Antibody Fv against a Hyphomicrobiales plasmid stabilization protein

The starting design is an antibody Fv whose heavy chain (HC) and light chain (LC) sit together across a helix and neighbouring strands of a plasmid stabilization protein from Hyphomicrobiales. All structures and binding effects here are computed, and none is measured.

Target sequence: MRVELAAKAESDLRDIALFIAADNPARAMSFYEELETACLELARFPERFQVIHSSDGAEIRRRVYGKYVILYRFFKIRIVVLRVVRGSINLDALFDGSDSEI

Starting design: VH: EVQLVESGGGVVQPGRSLRLSCAASGFTFSDYGMHWVRQAPGKGPEWVAVIWYDGSNQHSADSVKGRFTISRDNSFNTLYLQMNSLGPEDTAVYYCARGPRQDDDGSHSGLFDFWGQGTLVTVSS VL: QSVLTQPPSVSGAPGQRVTISCTGSSSNIDPVLFVHWYQQLPGRAPKLLIFDDNKRPSGVPDRFSGSKSGTSASLAITGLQTEDEAYYYCQSFDTSLRQRVFGGGTKVTVL

The predicted pose of the binder on its target:
Amino acid sequence: MRVELAAKAESDLRDIALFIAADNPARAMSFYEELETACLELARFPERFQVIHSSDGAEIRRRVYGKYVILYRFFKIRIVVLRVVRGSINLDALFDGSDSEI
Amino acid sequence: EVQLVESGGGVVQPGRSLRLSCAASGFTFSDYGMHWVRQAPGKGPEWVAVIWYDGSNQHSADSVKGRFTISRDNSFNTLYLQMNSLGPEDTAVYYCARGPRQDDDGSHSGLFDFWGQGTLVTVSS
Amino acid sequence: QSVLTQPPSVSGAPGQRVTISCTGSSSNIDPVLFVHWYQQLPGRAPKLLIFDDNKRPSGVPDRFSGSKSGTSASLAITGLQTEDEAYYYCQSFDTSLRQRVFGGGTKVTVL
């Protein structure tokens, strides 16, 4: 089982780290590692987390981690992390377009 | 009660230097990152500089880089801003602002939760 | 020419709803970059009003609310009161500039 981060998810992690590091570089480093680990852990029981969107045979699932949510798709042999975003955002706004990719 | 009291502002000529102080009380000063934020007359605030809780690292805005130095003395709960080579564009009210605690739960998002009343710096020829 | 763009003024009668927009770009307003709002009464320092897009600190009335969509944020004041006459500033973090950025401010006038 392989976990891949989409380009937007990699950018999300970098931006979260830059944001925190402006004030607290030690916490930025440790939290980046926590989020990365939470993404990689999706390889274990990838169907255990809630489906939040289903379109054209594609399911998007959500894992909550602290104040953040990890949005991912599970395929037979791989997982693609789509986004890592604050849980306070309006997730419906991410899906209100016609594109099944976010 | 959290209190931040700035001092050291005044009228100076262009090219001169000025040192601002901010006295902190009502919280454990050495647990927090501290900032200077300035506000020119009739304009929105502008972030100036940050210093880490222990003074080990500091960073400043490009507009003041090389001219302004932020520092702190945790023994006296005091934040400083050394301002060199002042020009008319540096005229503003300068606020001391509290940043995040070192060990927050990651909910911090770059806010300034407490501000002092500010000290006016006027650069006038 | 603030990085974040706000209207210079809005006005409303007591009891009405007013909204203040804060327009940015993907480098400073998006799902992972929070917007904060400050109220500045005349002659006073800014005070935190809304944080993390839509949360109120203790002591801020629930008639103040924040929202974010796309690259824009909005502050809403319902039940407008004379004490709400002040300047309001939005603030976020810009990943290109690697620093905190503010809007130019909006004066709310109560008619």
């Amino acid at each position: 089982m392989r976990v891949e981060l989409a380009a937007k998810a990699e950018s999300d992690l970098r931006d979260i780290a830059l944001f925190i590091a402006a004030d607290n570089p030690a916490r930025a480093m440790s939290f980046y590692e926590e989020l990365e680990t939470a993404c990689l852990e999706l390889a274990r029981f990838p169907e255990r987390f809630q489906v939040i969107h289903s379109s054209d045979g594609a399911e998007i699932r959500r894992r909550v981690y602290g104040k953040y949510v990890i949005l991912y798709r599970f395929f037979k042999i791989r997982i693609v992390v789509l986004r890592v975003v604050r849980g306070s955002i309006n997730l419906d706004a991410l899906f209100d377009g016609s594109d099944s990719e976010i | 009660e959290v209190q931040l009291v700035e001092s050291g502002g005044g009228v100076v000529q262009p090219g001169r230097s000025l040192r601002l102080s901010c006295a902190a009380s009502g919280f454990t000063f050495s647990d927090y990152g501290m900032h200077w934020v300035r506000q020119a007359p009739g304009k929105g605030p502008e972030w100036v500089a940050v210093i880490w809780y222990d003074g080990s690292n500091q960073h400043s805005a490009d507009s003041v880089k090389g001219r302004f130095t932020i520092s702190r003395d945790n023994s006296f709960n005091t934040l400083y801003l050394q301002m060199n080579s002042l020009g008319p564009e540096d005229t503003a009210v300068y606020y001391c602002a509290r940043g995040p605690r070192q060990d927050d739960d990651g909910s911090h998002s770059g806010l300034f939760d407490f501000w002092g009343q500010g000290t006016l710096v006027t650069v006038s020829s | 020419q603030s990085v974040l763009t706000q209207p210079p003024s809005v006005s409303g009668a007591p009891g009405q709803r007013v909204t203040i927009s804060c327009t940015g770009s993907s480098s400073n307003i998006d799902p992972v970059l929070f917007v904060h709002w400050y109220q500045q009464l005349p002659g006073r320092a800014p005070k935190l009003l809304i944080f993390d897009d839509n949360k109120r600190p203790s002591g801020v009335p629930d008639r103040f609310s924040g929202s974010k969509s796309g690259t824009s944020a909005s502050l809403a004041i319902t039940g407008l009161q004379t004490e709400d006459e002040a300047y309001y500033y939005c603030q976020s973090f810009d990943t290109s500039l690697r620093q905190r950025v503010f809007g130019g401010g909006t004066k709310v006038t109560v008619l």

Numbering is sequential along each chain, and residues without an HC or LC label belong to the target. The LC covers the helix: LC Val32 rests against Asp12, Ile16 and the strand residue Val85, and LC Phe93 against Leu18, Phe19 and Ala22. At the helix end, Asp23 forms a salt bridge with LC Arg100 and a hydrogen bond with HC His108, while HC Trp52 lies over Asp23, Asn24 and Pro25. On the strand, Arg86 pairs with LC Asp52. Each round modifies the incumbent, the best design so far.

Round 1. The replacements are HC S107D, LC P31S and LC R100D. HC Ser107 touches Lys67 and makes a backbone hydrogen bond to Arg86, LC Pro31 lies against Val85 and Ile89, and LC Arg100 pairs with Asp23. The set is predicted to impair binding severely and is dropped. No reliable complex emerges. Putting an acid opposite Asp23 is a plausible cause, though the effects cannot be separated.

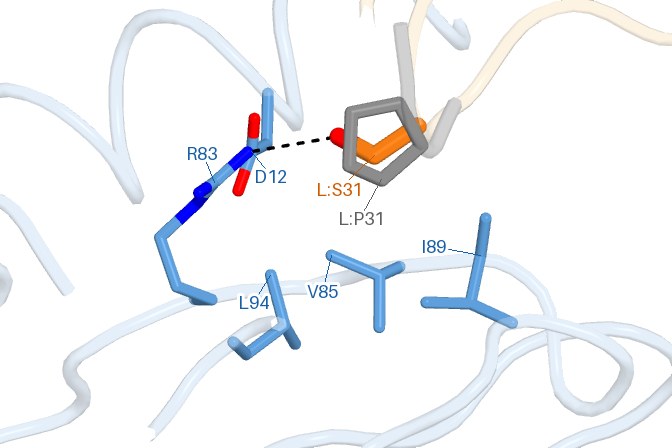
LC P31S near target Val85 and Ile89, with the old side chain gray, the new one orange and target residues blue. Each close-up shows one of several predicted models, with close polar atoms joined by dashes; the text goes by what most predictions agree on, which may be fewer bonds.

Round 2. HC V50H and HC G106D accompany LC F93L. HC Val50 grazes Ala22 and Asp23, HC Gly106 grazes Tyr68, and LC Phe93 covers Leu18, Phe19 and Ala22. Together they are predicted to impair binding greatly, so the incumbent stays. The model cannot place this variant with confidence. Lost aromatic surface or crowding by the larger HC side chains could be responsible.

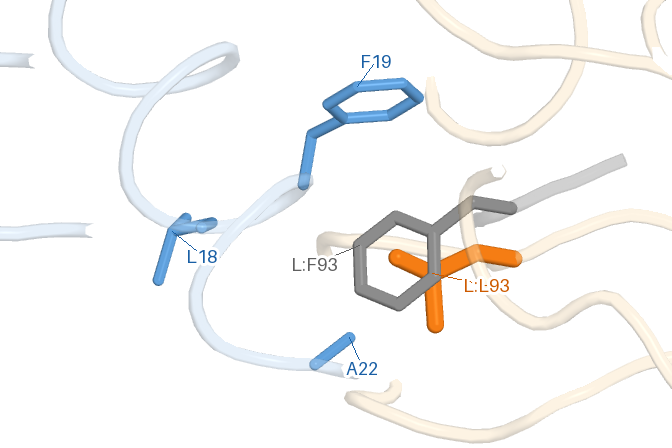
LC F93L beside target Leu18, Phe19 and Ala22.

Round 3. LC F34A, LC D53E and LC T95I go in together. LC Phe34 leans on Arg86, LC Asp53 has no stable partner, and LC Thr95 touches Asp15. The combination is predicted to improve binding and becomes the incumbent. LC Ala34 meets Phe19 and Arg86, LC Glu53 forms a salt bridge with Arg86 and a hydrogen bond with Ser88, and LC Ile95 adds contact with Leu18. Backbone hydrogen bonds also appear from LC Pro31 to Arg86 and from HC Gly110 to Asp23. A longer acid, more nonpolar surface and less bulk may each contribute.

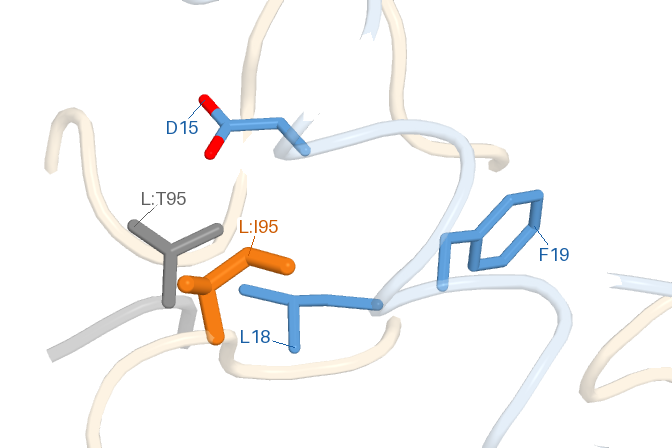
LC T95I beside target Asp15, Leu18 and Phe19.

Round 4. HC H108N changes a CDR-H3 histidine that, in the current incumbent, no longer holds a steady target contact. This replacement is predicted to improve binding and is carried forward. HC Asn108 hydrogen-bonds to Lys67. The compact amide probably finds a polar partner here more easily than the ring does.

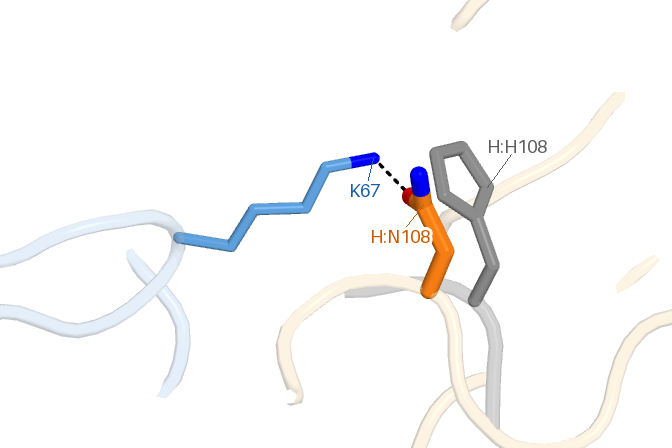
HC H108N beside target Lys67.

Round 5. HC S107K replaces the serine that touches Lys67 and bonds through its backbone to Arg86. The lysine is predicted to impair binding and is not kept. It only brushes Lys67, and the Arg86 bond is gone. A long, positively charged side chain likely fits this basic patch less well than a small neutral one.

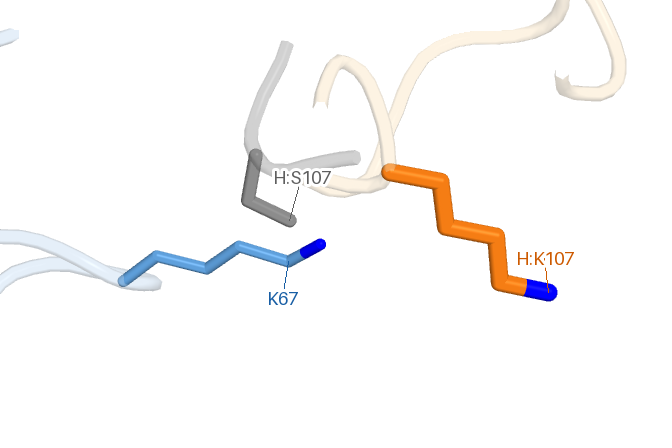
HC S107K near target Lys67, with the old binder laid onto the new pose.

Round 6. This round combines HC D104N, LC L33I and LC D52V. HC Asp104 skims Arg27, LC Leu33 rests on Phe19, and LC Asp52 forms salt bridges with Lys67 and Arg86. The result is predicted to impair binding heavily, leaving the incumbent in place. No dependable binding geometry is found. Removing the acid between those basic residues is the leading suspect, but it is not tested alone.

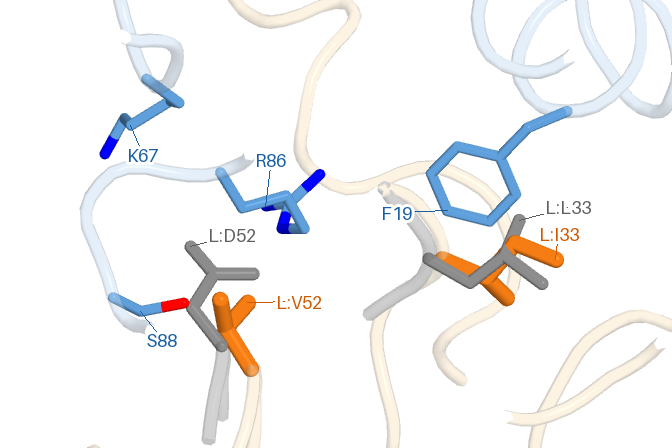
LC D52V and LC L33I with target Phe19, Lys67, Arg86 and Ser88.

Round 7. HC W52S removes the large CDR-H2 ring lying over Asp23, Asn24 and Pro25. Predicted binding is about unchanged, and the incumbent stands. HC Ser52 hardly reaches Asp23, but HC His35 now hydrogen-bonds to it and HC Asn57 meets Pro25. Meanwhile, the salt bridges from LC Asp52 to Lys67 and from LC Glu53 to Arg86 are lost. Gains and losses appear to cancel.

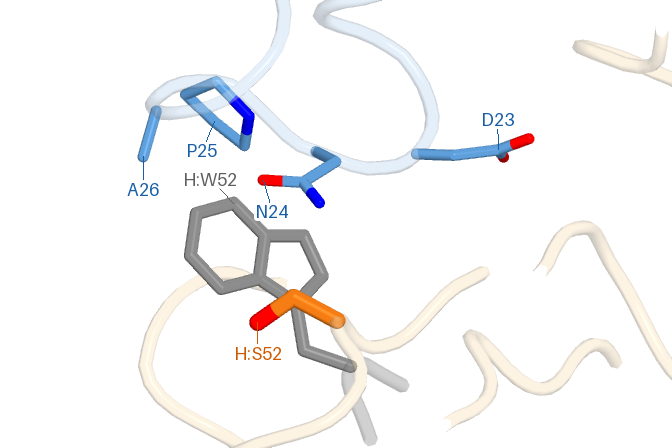
HC W52S beside target Asp23, Asn24 and Pro25.

Round 8. The replacements are LC V32I, LC A34Y and LC E53D. LC Val32 sits against Asp12, Asp15 and Ile16 with a backbone bond to Tyr68, LC Ala34 touches Phe19, and LC Glu53 engages Arg86 and Ser88. This trio is predicted to impair binding sharply and is discarded. The complex is too uncertain to read. Extra bulk in CDR-L1 and a shorter reach toward Arg86 are both possible causes.

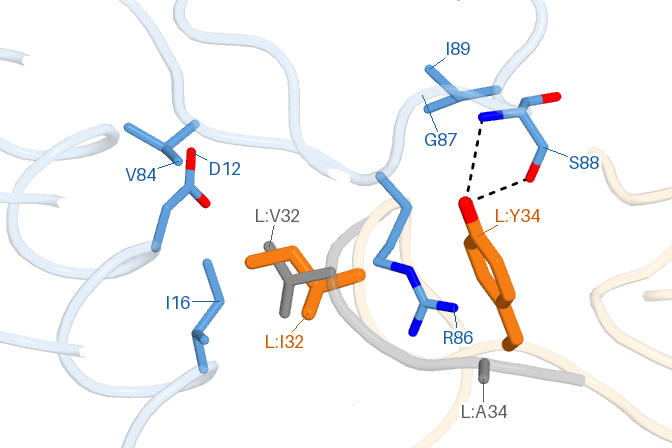
LC V32I and LC A34Y near target Asp12, Ile16, Arg86 and Ser88.

Round 9. HC D104G strips the side chain from a CDR-H3 residue in marginal contact with Arg27. The change is predicted to improve binding and joins the incumbent. HC Gly104 remains just as peripheral, but HC Ser109 gains a hydrogen bond to Lys67. The benefit is probably indirect, with glycine letting the loop settle into a better shape.

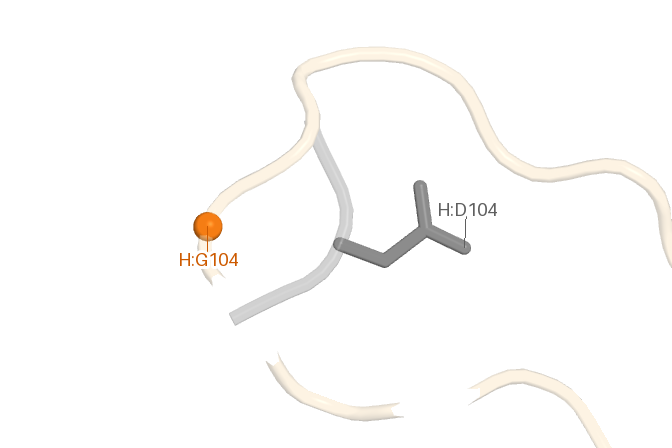
HC D104G, with no target residue close enough to be drawn.

Round 10. HC W52Y is paired with HC D105W. HC Trp52 now contacts Ala22, Asn24 and Pro25, and HC Asp105 lightly touches Arg27 and Lys67. The pair is predicted to impair binding strongly and is set aside. HC Tyr52 lies against Asp23 and Pro25, HC Trp105 only skims Arg27, Phe31 and Tyr65, and HC Asn108 loses a hydrogen bond that it makes to Asp23 in the incumbent. Trading an acid near basic residues for a poorly buried ring may be the larger cost.

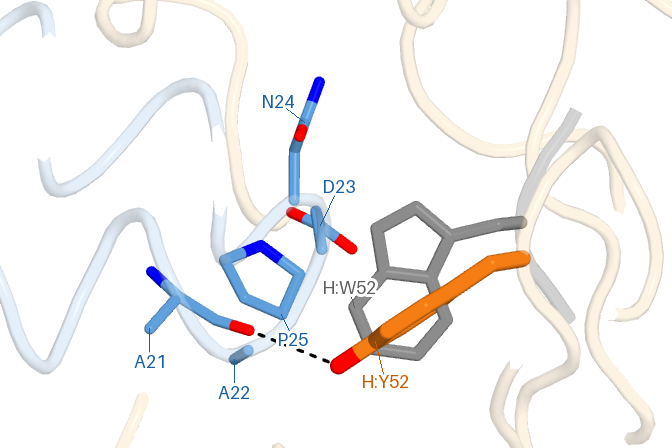
HC W52Y beside target Ala22, Asp23, Asn24 and Pro25.

Round 11. HC G110A adds a methyl group where the glycine just reaches Phe19 and Asp23. The replacement is predicted to impair binding, so glycine stays. HC Ala110 makes firmer contact with Phe19, which does not explain the loss. The loop may need a backbone shape that glycine adopts more readily.

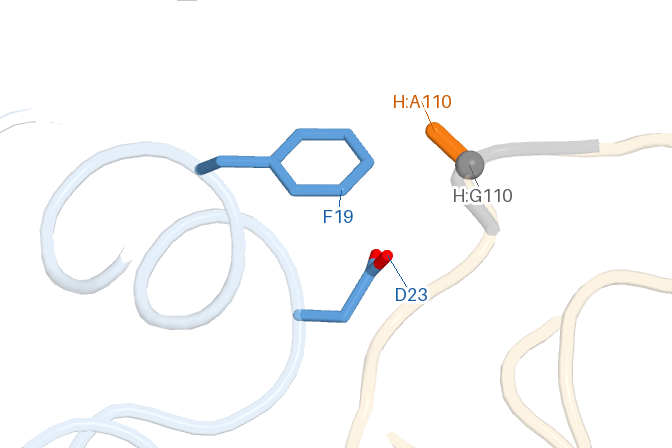
HC G110A beside target Phe19 and Asp23.

Round 12. HC V50T and HC W52H alter the valine at the edge of Ala22 and Asp23 and the tryptophan over Ala22, Asn24 and Pro25. They leave predicted binding much the same and are not adopted. HC Thr50 stays marginal, while HC His52 touches Asn24 and bonds to the Asp23 backbone. HC Ser107, HC Ser109 and HC Gly110 gain contacts, but HC Asn108 lets go of Ile20 and Asp23. This looks like an even exchange.

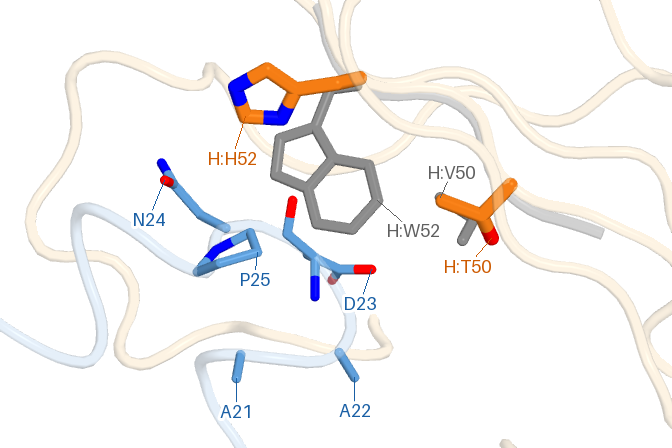
HC W52H and HC V50T near target Ala22, Asp23, Asn24 and Pro25.

Round 13. HC N57F, HC N108D and LC V32G are introduced together. HC Asn57 brushes Pro25, while HC Asn108 touches Ile20 and hydrogen-bonds to Asp23 and the Phe19 backbone. LC Val32 nestles against Asp12, Asp15 and Ile16 and bonds to Tyr68. The variant is predicted to impair binding drastically and is dropped. It yields no credible docked structure. An acid facing Asp23 and a gap left by the valine could each be costly.

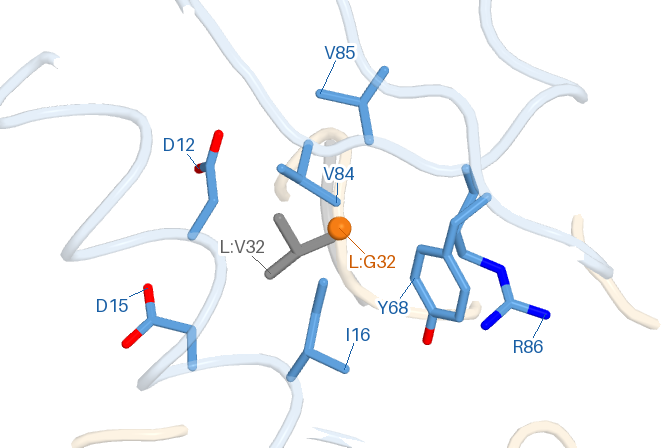
LC V32G among target Asp12, Asp15, Ile16, Tyr68 and Val85.

Round 14. LC A34F restores the starting phenylalanine where alanine touches Phe19. This reversal is predicted to impair binding, and alanine is retained. The ring reaches Phe19, Lys67, Tyr68 and Arg86, and LC Leu33 gains a backbone bond to Arg86. However, LC Val32 loses its bond to Tyr68, and HC Asn108 no longer rests against Ile20 and Asp23. The ring seems to displace its neighbours, suggesting that LC F34A contributes to the gain in round 3.

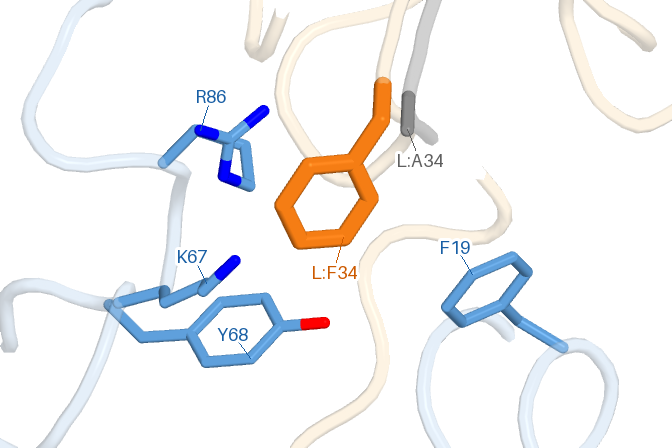
LC A34F among target Phe19, Lys67, Tyr68 and Arg86.

Round 15. HC G104L comes with LC I95V. HC Gly104 is barely within reach of Arg27, and LC Ile95 lies on Asp15 and Leu18. The combination is predicted to impair binding by a wide margin and is not kept. HC Leu104 makes a backbone bond to Arg27, LC Val95 keeps the same partners, and LC Phe93 gains Leu18 as LC Val32 loses Asp15. These small shifts hardly explain so large a drop, though lost glycine flexibility might.

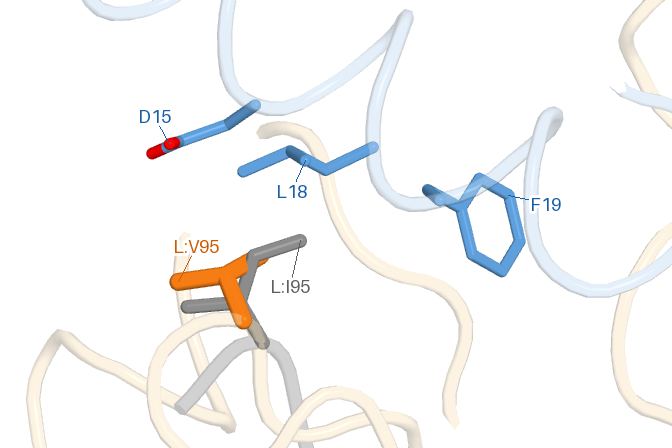
LC I95V beside target Asp15, Leu18 and Phe19.

Round 16. HC W52Y returns, this time with LC N54H. HC Trp52 covers Ala22, Asn24 and Pro25, and LC Asn54 bonds to the Ser88 backbone. Predicted binding is essentially level, so the incumbent remains. HC Tyr52 spans Asp23 to Pro25 and bonds to the Ala21 backbone, and LC His54 rests against Ser88. Hydrogen bonds from HC Asn108 to Asp23 and from HC Ser109 to Lys67 disappear. Tyrosine seems tolerable, which points toward HC D105W as the problem in round 10.

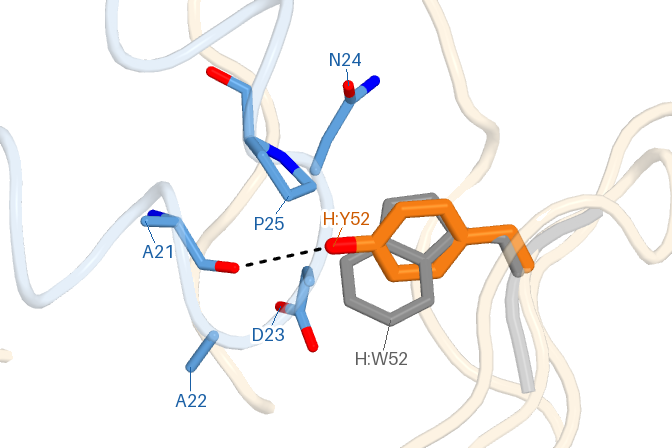
HC W52Y with target Ala21, Asp23, Asn24 and Pro25.

Round 17. LC L33I and LC I95T change the leucine on Phe19 and the isoleucine on Asp15 and Leu18. Together they are predicted to impair binding and are left behind. Both new residues keep the same partners, while HC Ser109 loses its bond to Lys67. A subtly poorer nonpolar fit along the helix is possible, but the contacts do not settle the cause.

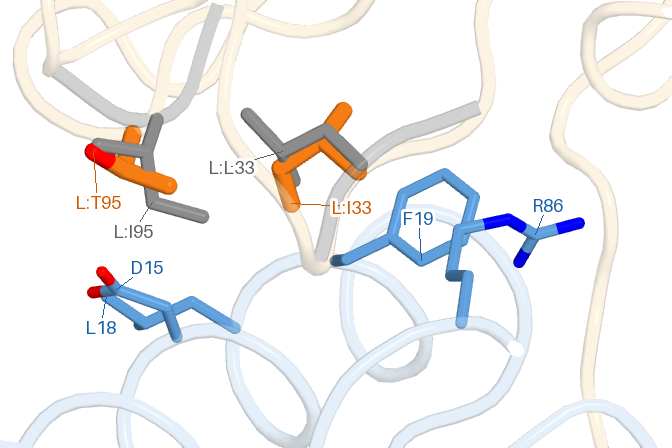
LC I95T and LC L33I with target Asp15, Leu18, Phe19 and Arg86.

Round 18. HC W52S is combined with LC R100H. HC Trp52 lies over Ala22, Asn24 and Pro25, and LC Arg100 forms a salt bridge with Asp23. The pair is predicted to improve binding and becomes the incumbent. HC Ser52 only grazes Asp23, which now hydrogen-bonds to LC His100 and HC His35 and touches HC Val50. HC Asn57 meets Pro25, while HC Asn108 releases Ile20 and Asp23. The smaller side chains may let Asp23 settle between the chains. HC W52S alone is neutral in an earlier incumbent, so the gain may depend on LC R100H or on the pairing.

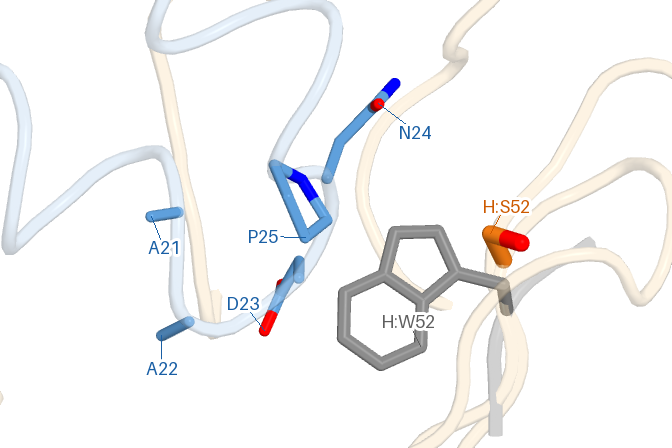
HC W52S beside target Ala22, Asp23, Asn24 and Pro25.

The round 18 design is the best overall, with a confidently modelled interface and much better predicted binding than the start. It carries HC W52S, HC D104G, HC H108N, LC F34A, LC D53E, LC T95I and LC R100H.

Final design: VH: EVQLVESGGGVVQPGRSLRLSCAASGFTFSDYGMHWVRQAPGKGPEWVAVISYDGSNQHSADSVKGRFTISRDNSFNTLYLQMNSLGPEDTAVYYCARGPRQDGDGSNSGLFDFWGQGTLVTVSS VL: QSVLTQPPSVSGAPGQRVTISCTGSSSNIDPVLAVHWYQQLPGRAPKLLIFDENKRPSGVPDRFSGSKSGTSASLAITGLQTEDEAYYYCQSFDISLRQHVFGGGTKVTVL

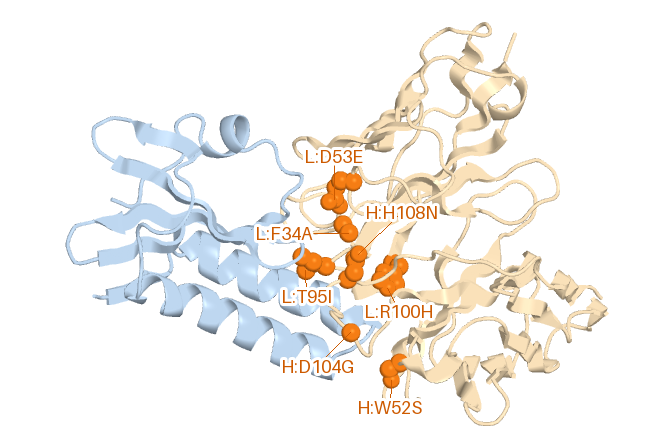
The final complex, with the target pale blue, the binder pale orange and side chains that differ from the start as orange spheres.

On this target, the predictions favor surrounding Asp23 with hydrogen-bond partners, here HC His35, LC His100 and the HC Gly110 backbone. A large ring at HC position 52 is dispensable. Along the helix, they favor nonpolar side chains: LC Val32 at Ile16, LC Leu33 and LC Phe93 at Phe19, and LC Ile95 by Asp15. They also favor acids opposite the basic residues, with LC Asp52 at Lys67 and Arg86, the longer LC Glu53 at Arg86, and HC Asp105 at Arg27. These preferences rest largely on modelled contacts and grouped replacements.

Single replacements give firmer support for alanine at LC position 34, glycine at HC positions 104 and 110, and asparagine over histidine at HC position 108. The predictions argue against a ring at LC position 34, lysine at HC position 107 beside Lys67 and, less certainly, acids facing Asp23 or the removal of those serving Lys67 and Arg86.